# Side-chain requirements of a nanobody against a Bacillaceae minor capsid protein

This site on a Bacillaceae minor capsid protein poses a problem of mixed chemistry. Its strands and loops display hydrophobic side chains among charged and polar groups, so a binder must cover the former without leaving the latter buried and unpaired. All structures and binding outcomes here come from computation, not experiment.

Target sequence: MDFLDRLKEFLQANVTLNTPIVFGILDSATSSIAIRQTPSSVLNRYSDQGKTFEFSFQVLVKDINHKKAYDTIQAIFEALDGLSNNAITSADGSFVFINCECYTLPNFVEKTTHNEYIYSSIFKAELEKGGL

Starting nanobody: QVQLQESGGGLVQAGGSLRLSCAASGTGFKILIMGWYRQAPGKEREFVATININGKTDYADSVKGRFTISRDNAKNTVYLQMNSLKPEDTAVYYCAVLALDLRGPYELYAYWGQGTQVTVSS

Here is the predicted structure of the unmutated complex.
Amino acid sequence: MDFLDRLKEFLQANVTLNTPIVFGILDSATSSIAIRQTPSSVLNRYSDQGKTFEFSFQVLVKDINHKKAYDTIQAIFEALDGLSNNAITSADGSFVFINCECYTLPNFVEKTTHNEYIYSSIFKAELEKGGL
Amino acid sequence: QVQLQESGGGLVQAGGSLRLSCAASGTGFKILIMGWYRQAPGKEREFVATININGKTDYADSVKGRFTISRDNAKNTVYLQMNSLKPEDTAVYYCAVLALDLRGPYELYAYWGQGTQVTVSS
């Protein structure tokens, strides 16, 4: 399933970002955006109703400029919250994108020892499994 | 590590009320989501309610309108007020949290409490 790859492409094409997105963890640069899947078995309403399931993911944004970190994660939130059917398209047919909603609003995490500001937000995507 | 301490379970008559509490402790973590799950004998564990750091709540349909989840962010404590209890609410109730590790690389971890028994007699 290529959902995170397509999500990255969607955000980079549709949102003004402070830096390109990486998968997994924030890198060491003064500006960084990471996306990664969350533990979906905890605190999420977990439903496997035939073809449909939830894909929960975290967005982390880091920047030495506080306003830029906040504005970036806010723009990502605005692009994803309420995003509807087919807005993100699988390249290999492995999923159909149904919707996305913000689960935790952008929130401040910390100012690092290198004076970098980190924000986090969690989203839930509803996906349909692709053709078998 | 995050440690969870649950309290407030017990025996109550149908129509009664109980309030569950769960305090999360530990350093170097931010608790993003807190919630409750339950497991009745011979059944799978099921979602009851969650509350995120911003105060947004979500409830299972079977408890909506009867149960209220709340949290105290300063104390990292989640509460479940259970009103109009029914025999079918009898279960072990588990506190669960999703925690953000503040010491890079900011990974997310799930933690579960030991559970507290709620028994509703008819």

Numbering is sequential along each chain and follows no antibody scheme. Each candidate is made from, and compared with, the best design so far, called the working design.

## CDR2 and CDR3 along the target strands

The predicted consequence of T50S+Y106R is weakened binding. Beforehand, T50 in CDR2 hydrogen-bonds to target Y103, while Y106 in CDR3 lies against target L26, L60, V109, E110 and I118 and forms hydrogen bonds with R36 and E110. The candidate cannot be placed reliably. Arginine may suit this largely hydrophobic patch poorly, but its effect is inseparable from that of T50S. Neither substitution is kept.

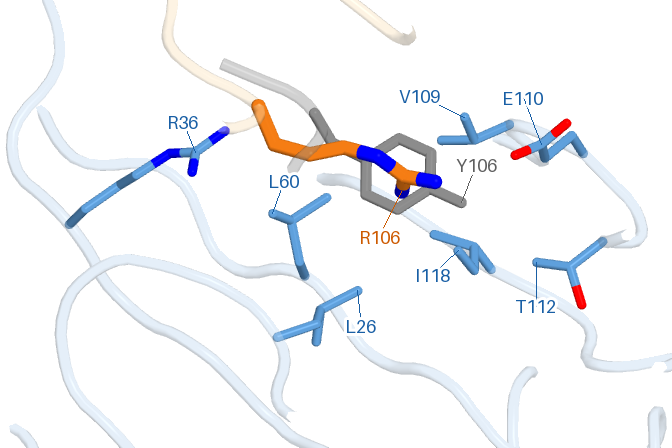
Y106R overlaid on the earlier pose, with the old side chain in gray, the new in orange, and target residues including L26, L60, V109 and E110 in blue. Here and below, any dashes link polar atoms that lie close in one sampled model; the discussion ignores those that don't recur across predictions.

Owing to K56R, the modelled complex strengthens. The CDR2 lysine only grazes target E101 and C102, whereas arginine forms a salt bridge with E101, hydrogen-bonds to the C102 backbone and rests on target Y103. Its broad guanidinium group probably allows these simultaneous contacts. Although binder P105 loses its backbone hydrogen bond to target R36, this candidate becomes the working design.

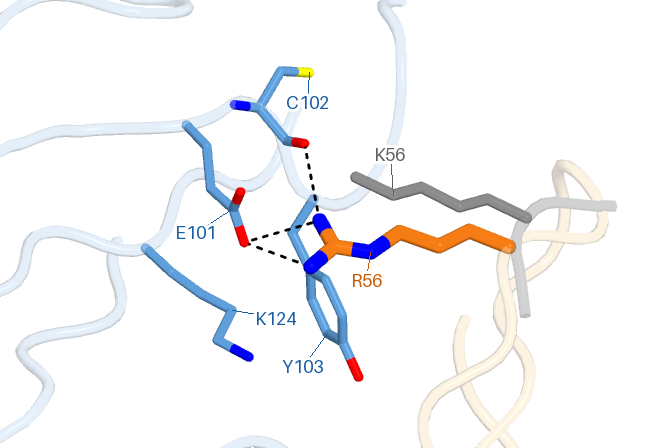
K56R beside target E101, C102, Y103 and K124.

Following Y59V+L108I, the nanobody is expected to bind about as tightly as the working design. In CDR2, V59 turns a marginal contact with target R45 into a backbone hydrogen bond. In CDR3, I108 retains target Q58 but exchanges T38 and P39 for I122. Gains elsewhere may offset the loss of hydrogen bonds from binder T50 and N54. The pair is not adopted.

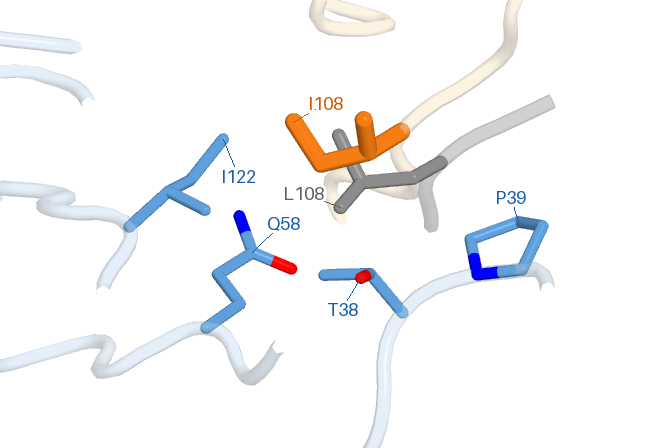
L108I among target T38, P39, Q58 and I122.

## CDR1 and the middle of CDR3

With K30Q+P105D, predicted binding improves. In CDR1, glutamine keeps the lysine's hydrogen bond to target N107 but loses that to the F108 backbone. In CDR3, aspartate contacts target I25 as proline does and restores the backbone hydrogen bond to target R36, perhaps because the loop is freer to adjust. Neither substitution can be credited alone, and both are carried forward.

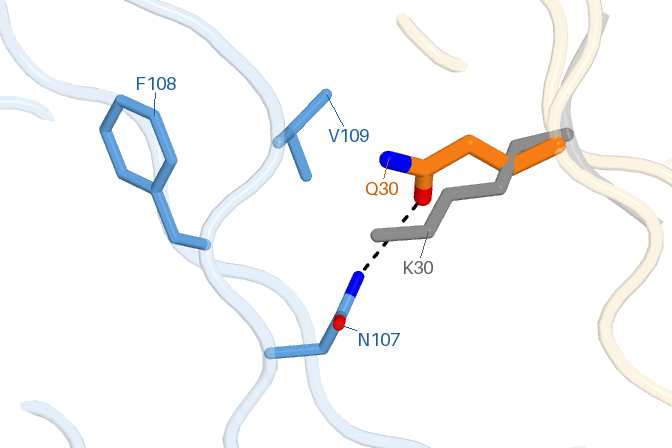
K30Q near target N107, F108 and V109.

The computed consequence of L32M is strengthened binding. Leucine at this CDR1 position scarcely reaches target I122, while methionine settles against it. The longer, more flexible side chain plausibly closes a hydrophobic gap. M32 joins the working design.

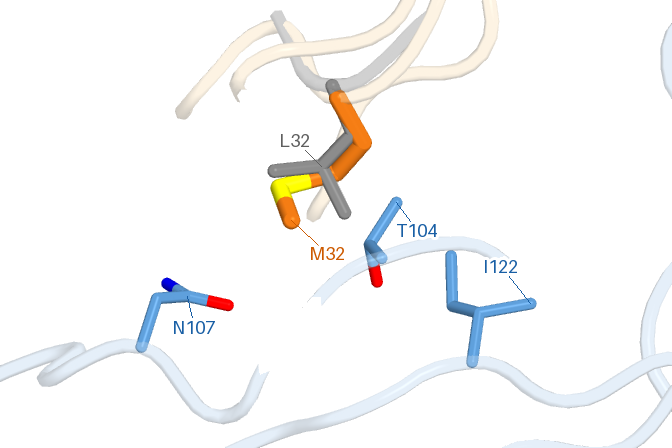
L32M with target T104, N107 and I122.

Owing to I53N+D105Y, the complex is predicted to weaken. I53 in CDR2 rests against target T104, but asparagine only brushes T104 and N107. Y105 preserves the aspartate's contacts with target I25 and R36. Among other shifts, binder T50 and N52 lose contacts with target Y103, suggesting a disturbance in CDR2. Both substitutions are dropped.

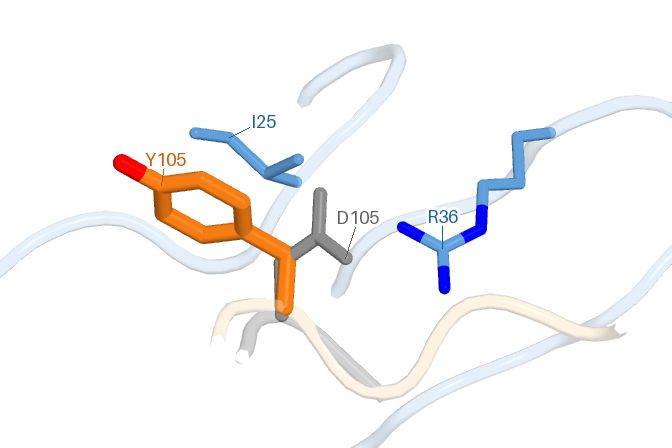
D105Y beside target I25 and R36.

## CDR3 and its neighbors around target V42, V109 and I122

Following V97I+L102A, the nanobody is expected to bind far less tightly. Both original CDR3 residues make only marginal contact, V97 with target V42 and L102 with target V109 and E110. The candidate has no dependable binding geometry and is set aside. Direct contacts do not explain so large a loss, though an altered loop shape might.

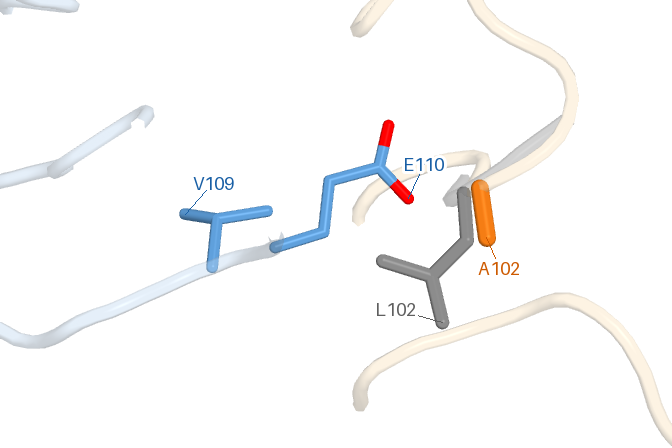
L102A near target V109 and E110.

With N52Q+L98S, modelled binding weakens sharply. N52 in CDR2 hydrogen-bonds to the target Y103 backbone and lies against Y103 and T104, while L98 in CDR3 covers target V42 and L43. No reliable arrangement emerges for the candidate. The longer glutamine could misplace its amide, and serine could leave hydrophobic surface uncovered. Neither is retained.

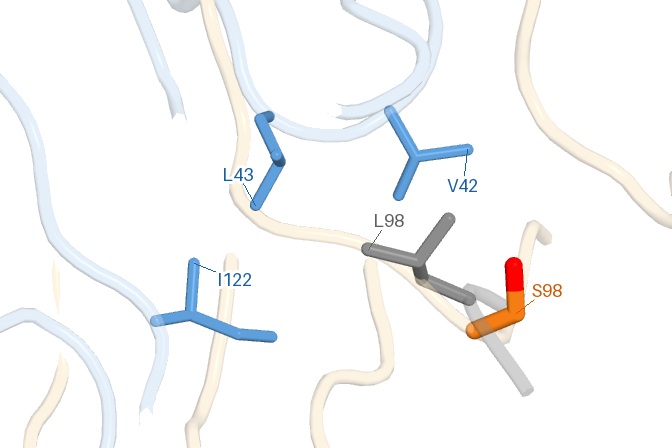
L98S superimposed on the earlier pose, with target V42, L43 and I122.

The predicted consequence of L108I alone is greatly weakened binding. Isoleucine touches the same target residues as leucine, namely T38, Q58 and I122, and only the packing of binder N52 against target Y103 disappears. These contacts hardly account for the drop. The earlier tolerance of I108 may depend on Y59V or on the different working design. Leucine stays.

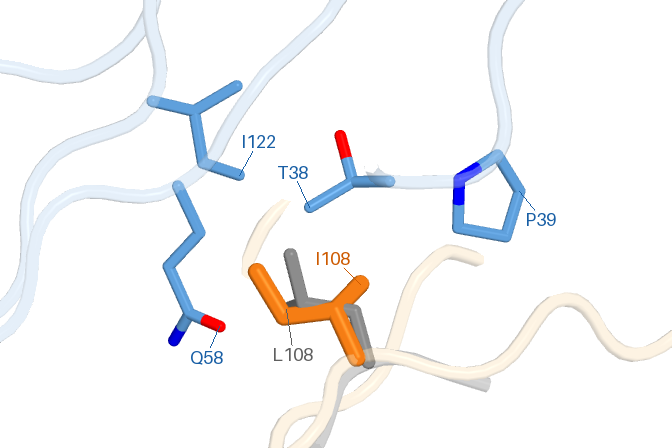
L108I against target T38, P39, Q58 and I122.

With L102V, the modelled complex stays about as stable as before. Valine, like leucine, merely skims target V109 and E110, so shortening this CDR3 side chain apparently costs little. The working design keeps L102.

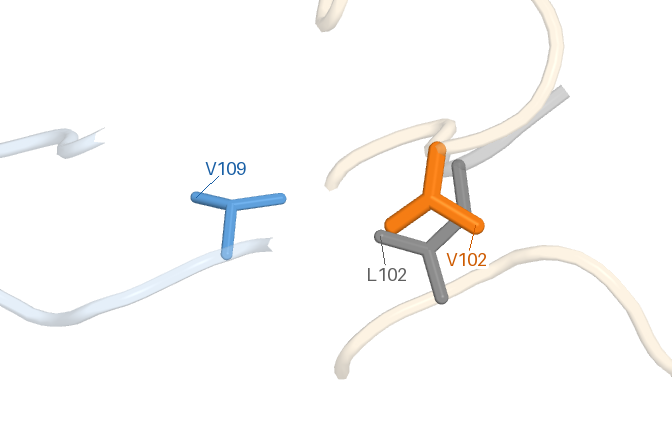
L102V beside target V109.

Following I33V+A110D, the nanobody is predicted to bind more tightly. V33 in CDR1 keeps target Y103 and trades L43 for V42. In CDR3, alanine hardly meets target S41 and V42, whereas D110 hydrogen-bonds to target S40 and the S41 backbone and lies against S40 and V42. Framework Y37 also gains a bond to that backbone. This polar network may outweigh the hydrogen bonds lost by binder T50 and R56 and the packing lost by A96, although neither substitution is tested alone. Both enter the working design.

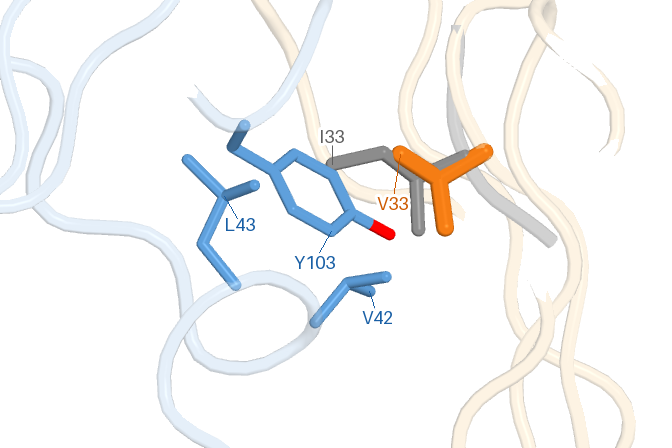
I33V among target V42, L43 and Y103.

## CDR3 facing target Q58

With L108G, computed binding weakens greatly. Leucine spans target T38, Q58 and I122, while glycine leaves only a faint contact with target R36. Removing the side chain probably opens a cavity and may loosen the loop. The candidate is discarded.

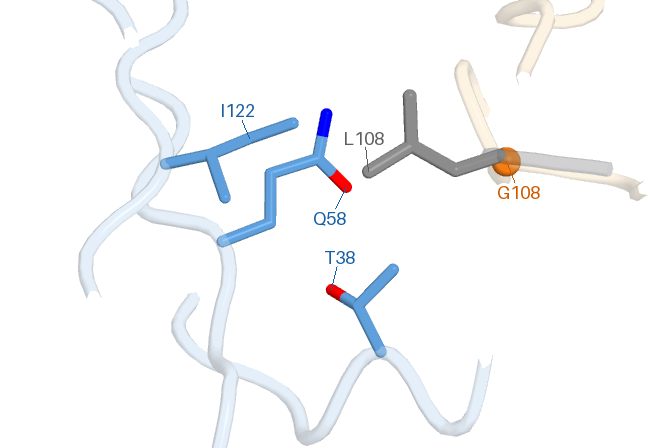
L108G with target T38, Q58 and I122.

The expected consequence of L100W is much weaker binding. Leucine contacts target V109, and tryptophan adds Q58, L60 and S120. However, binder Q30 loses its hydrogen bond to target N107, binder M32 leaves target I122, and binder D58 loses its salt bridge with target R45. The bulky indole may gain local contact by displacing the rest of the nanobody. L100 is retained.

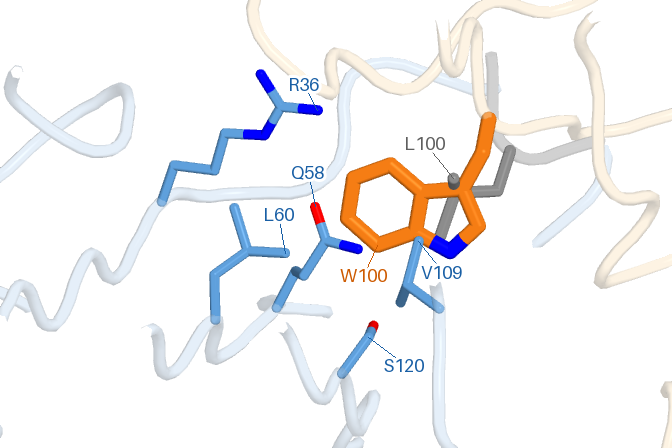
L100W among target R36, Q58, L60, V109 and S120.

Owing to L108A, the modelled complex weakens severely. The candidate yields no trustworthy placement, but a methyl group is unlikely to bridge target T38, Q58 and I122 as leucine does. Together with the glycine and isoleucine results, this suggests that both size and branching matter in the current setting. L108 remains.

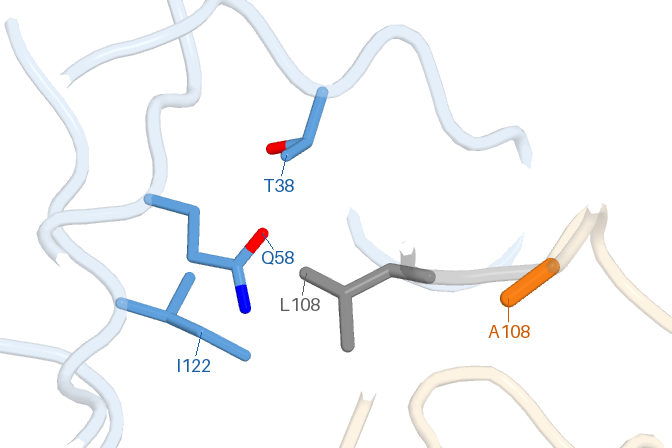
L108A overlaid on the earlier pose, with target T38, Q58 and I122.

## CDR3 against the target loops

Following A96P+L98Y, the nanobody is predicted to bind far less tightly. In the working design, A96 lies at the edge of contact with target V42, and L98 fits against V42 and L43. The candidate's orientation is uncertain. Proline could distort the base of CDR3, tyrosine could crowd the hydrophobic contact, or both. The pair is rejected.

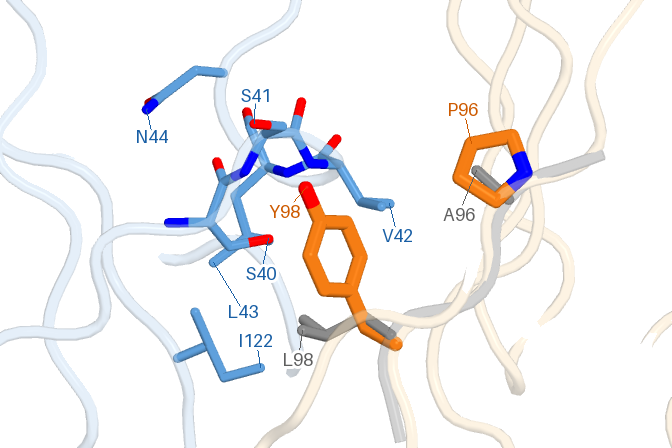
A96P+L98Y superimposed on the earlier pose, with target S40 through N44 and I122.

With D105Y alone, predicted binding holds steady. Either residue touches target I25 and makes a backbone hydrogen bond to target R36, so the negative charge appears unnecessary. This also points to I53N as the likelier liability in I53N+D105Y, although the working design has since changed. D105 is kept.

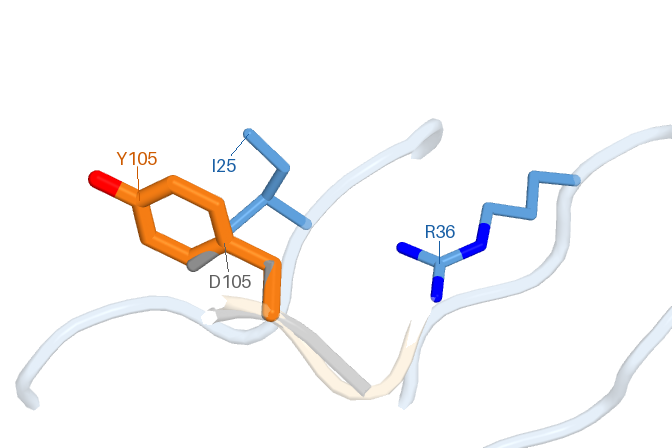
D105Y next to target I25 and R36.

## The whole interface

The best design carries K30Q+L32M+I33V+K56R+P105D+A110D. It is predicted to bind far better than the starting nanobody, and its interface is modelled with confidence.

Final nanobody: QVQLQESGGGLVQAGGSLRLSCAASGTGFQIMVMGWYRQAPGKEREFVATININGRTDYADSVKGRFTISRDNAKNTVYLQMNSLKPEDTAVYYCAVLALDLRGDYELYDYWGQGTQVTVSS

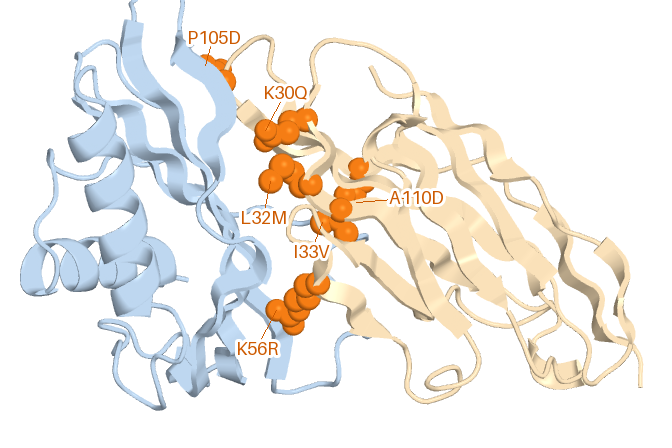
The final complex, with the target in pale blue, the binder in pale orange, and side chains that differ from the start as orange spheres.

The predictions favor closely fitted hydrophobic side chains in CDR3: L98 against target V42 and L43, L100 against target V109, and L108 across target T38, Q58 and I122. Aromatic Y106 covers the patch around target L60, while M32 and I53 extend the packing to target I122 and T104. Single substitutions support the preferences at binder positions 32, 100 and 108; the others rest on paired changes.

Around this core, the models favor polar groups within reach of a partner: R56 for target E101, D58 for target R45, Q30 for target N107, and N52 and N54 for the target backbone. D110, introduced with V33, engages target S40 and S41. Binder positions 102 and 105 tolerate some variation. The predictions argue against shrinking or rebranching L108 and placing tryptophan at position 100 and, less conclusively, against polar replacements for I53, L98 or Y106 and changes at the base of CDR3.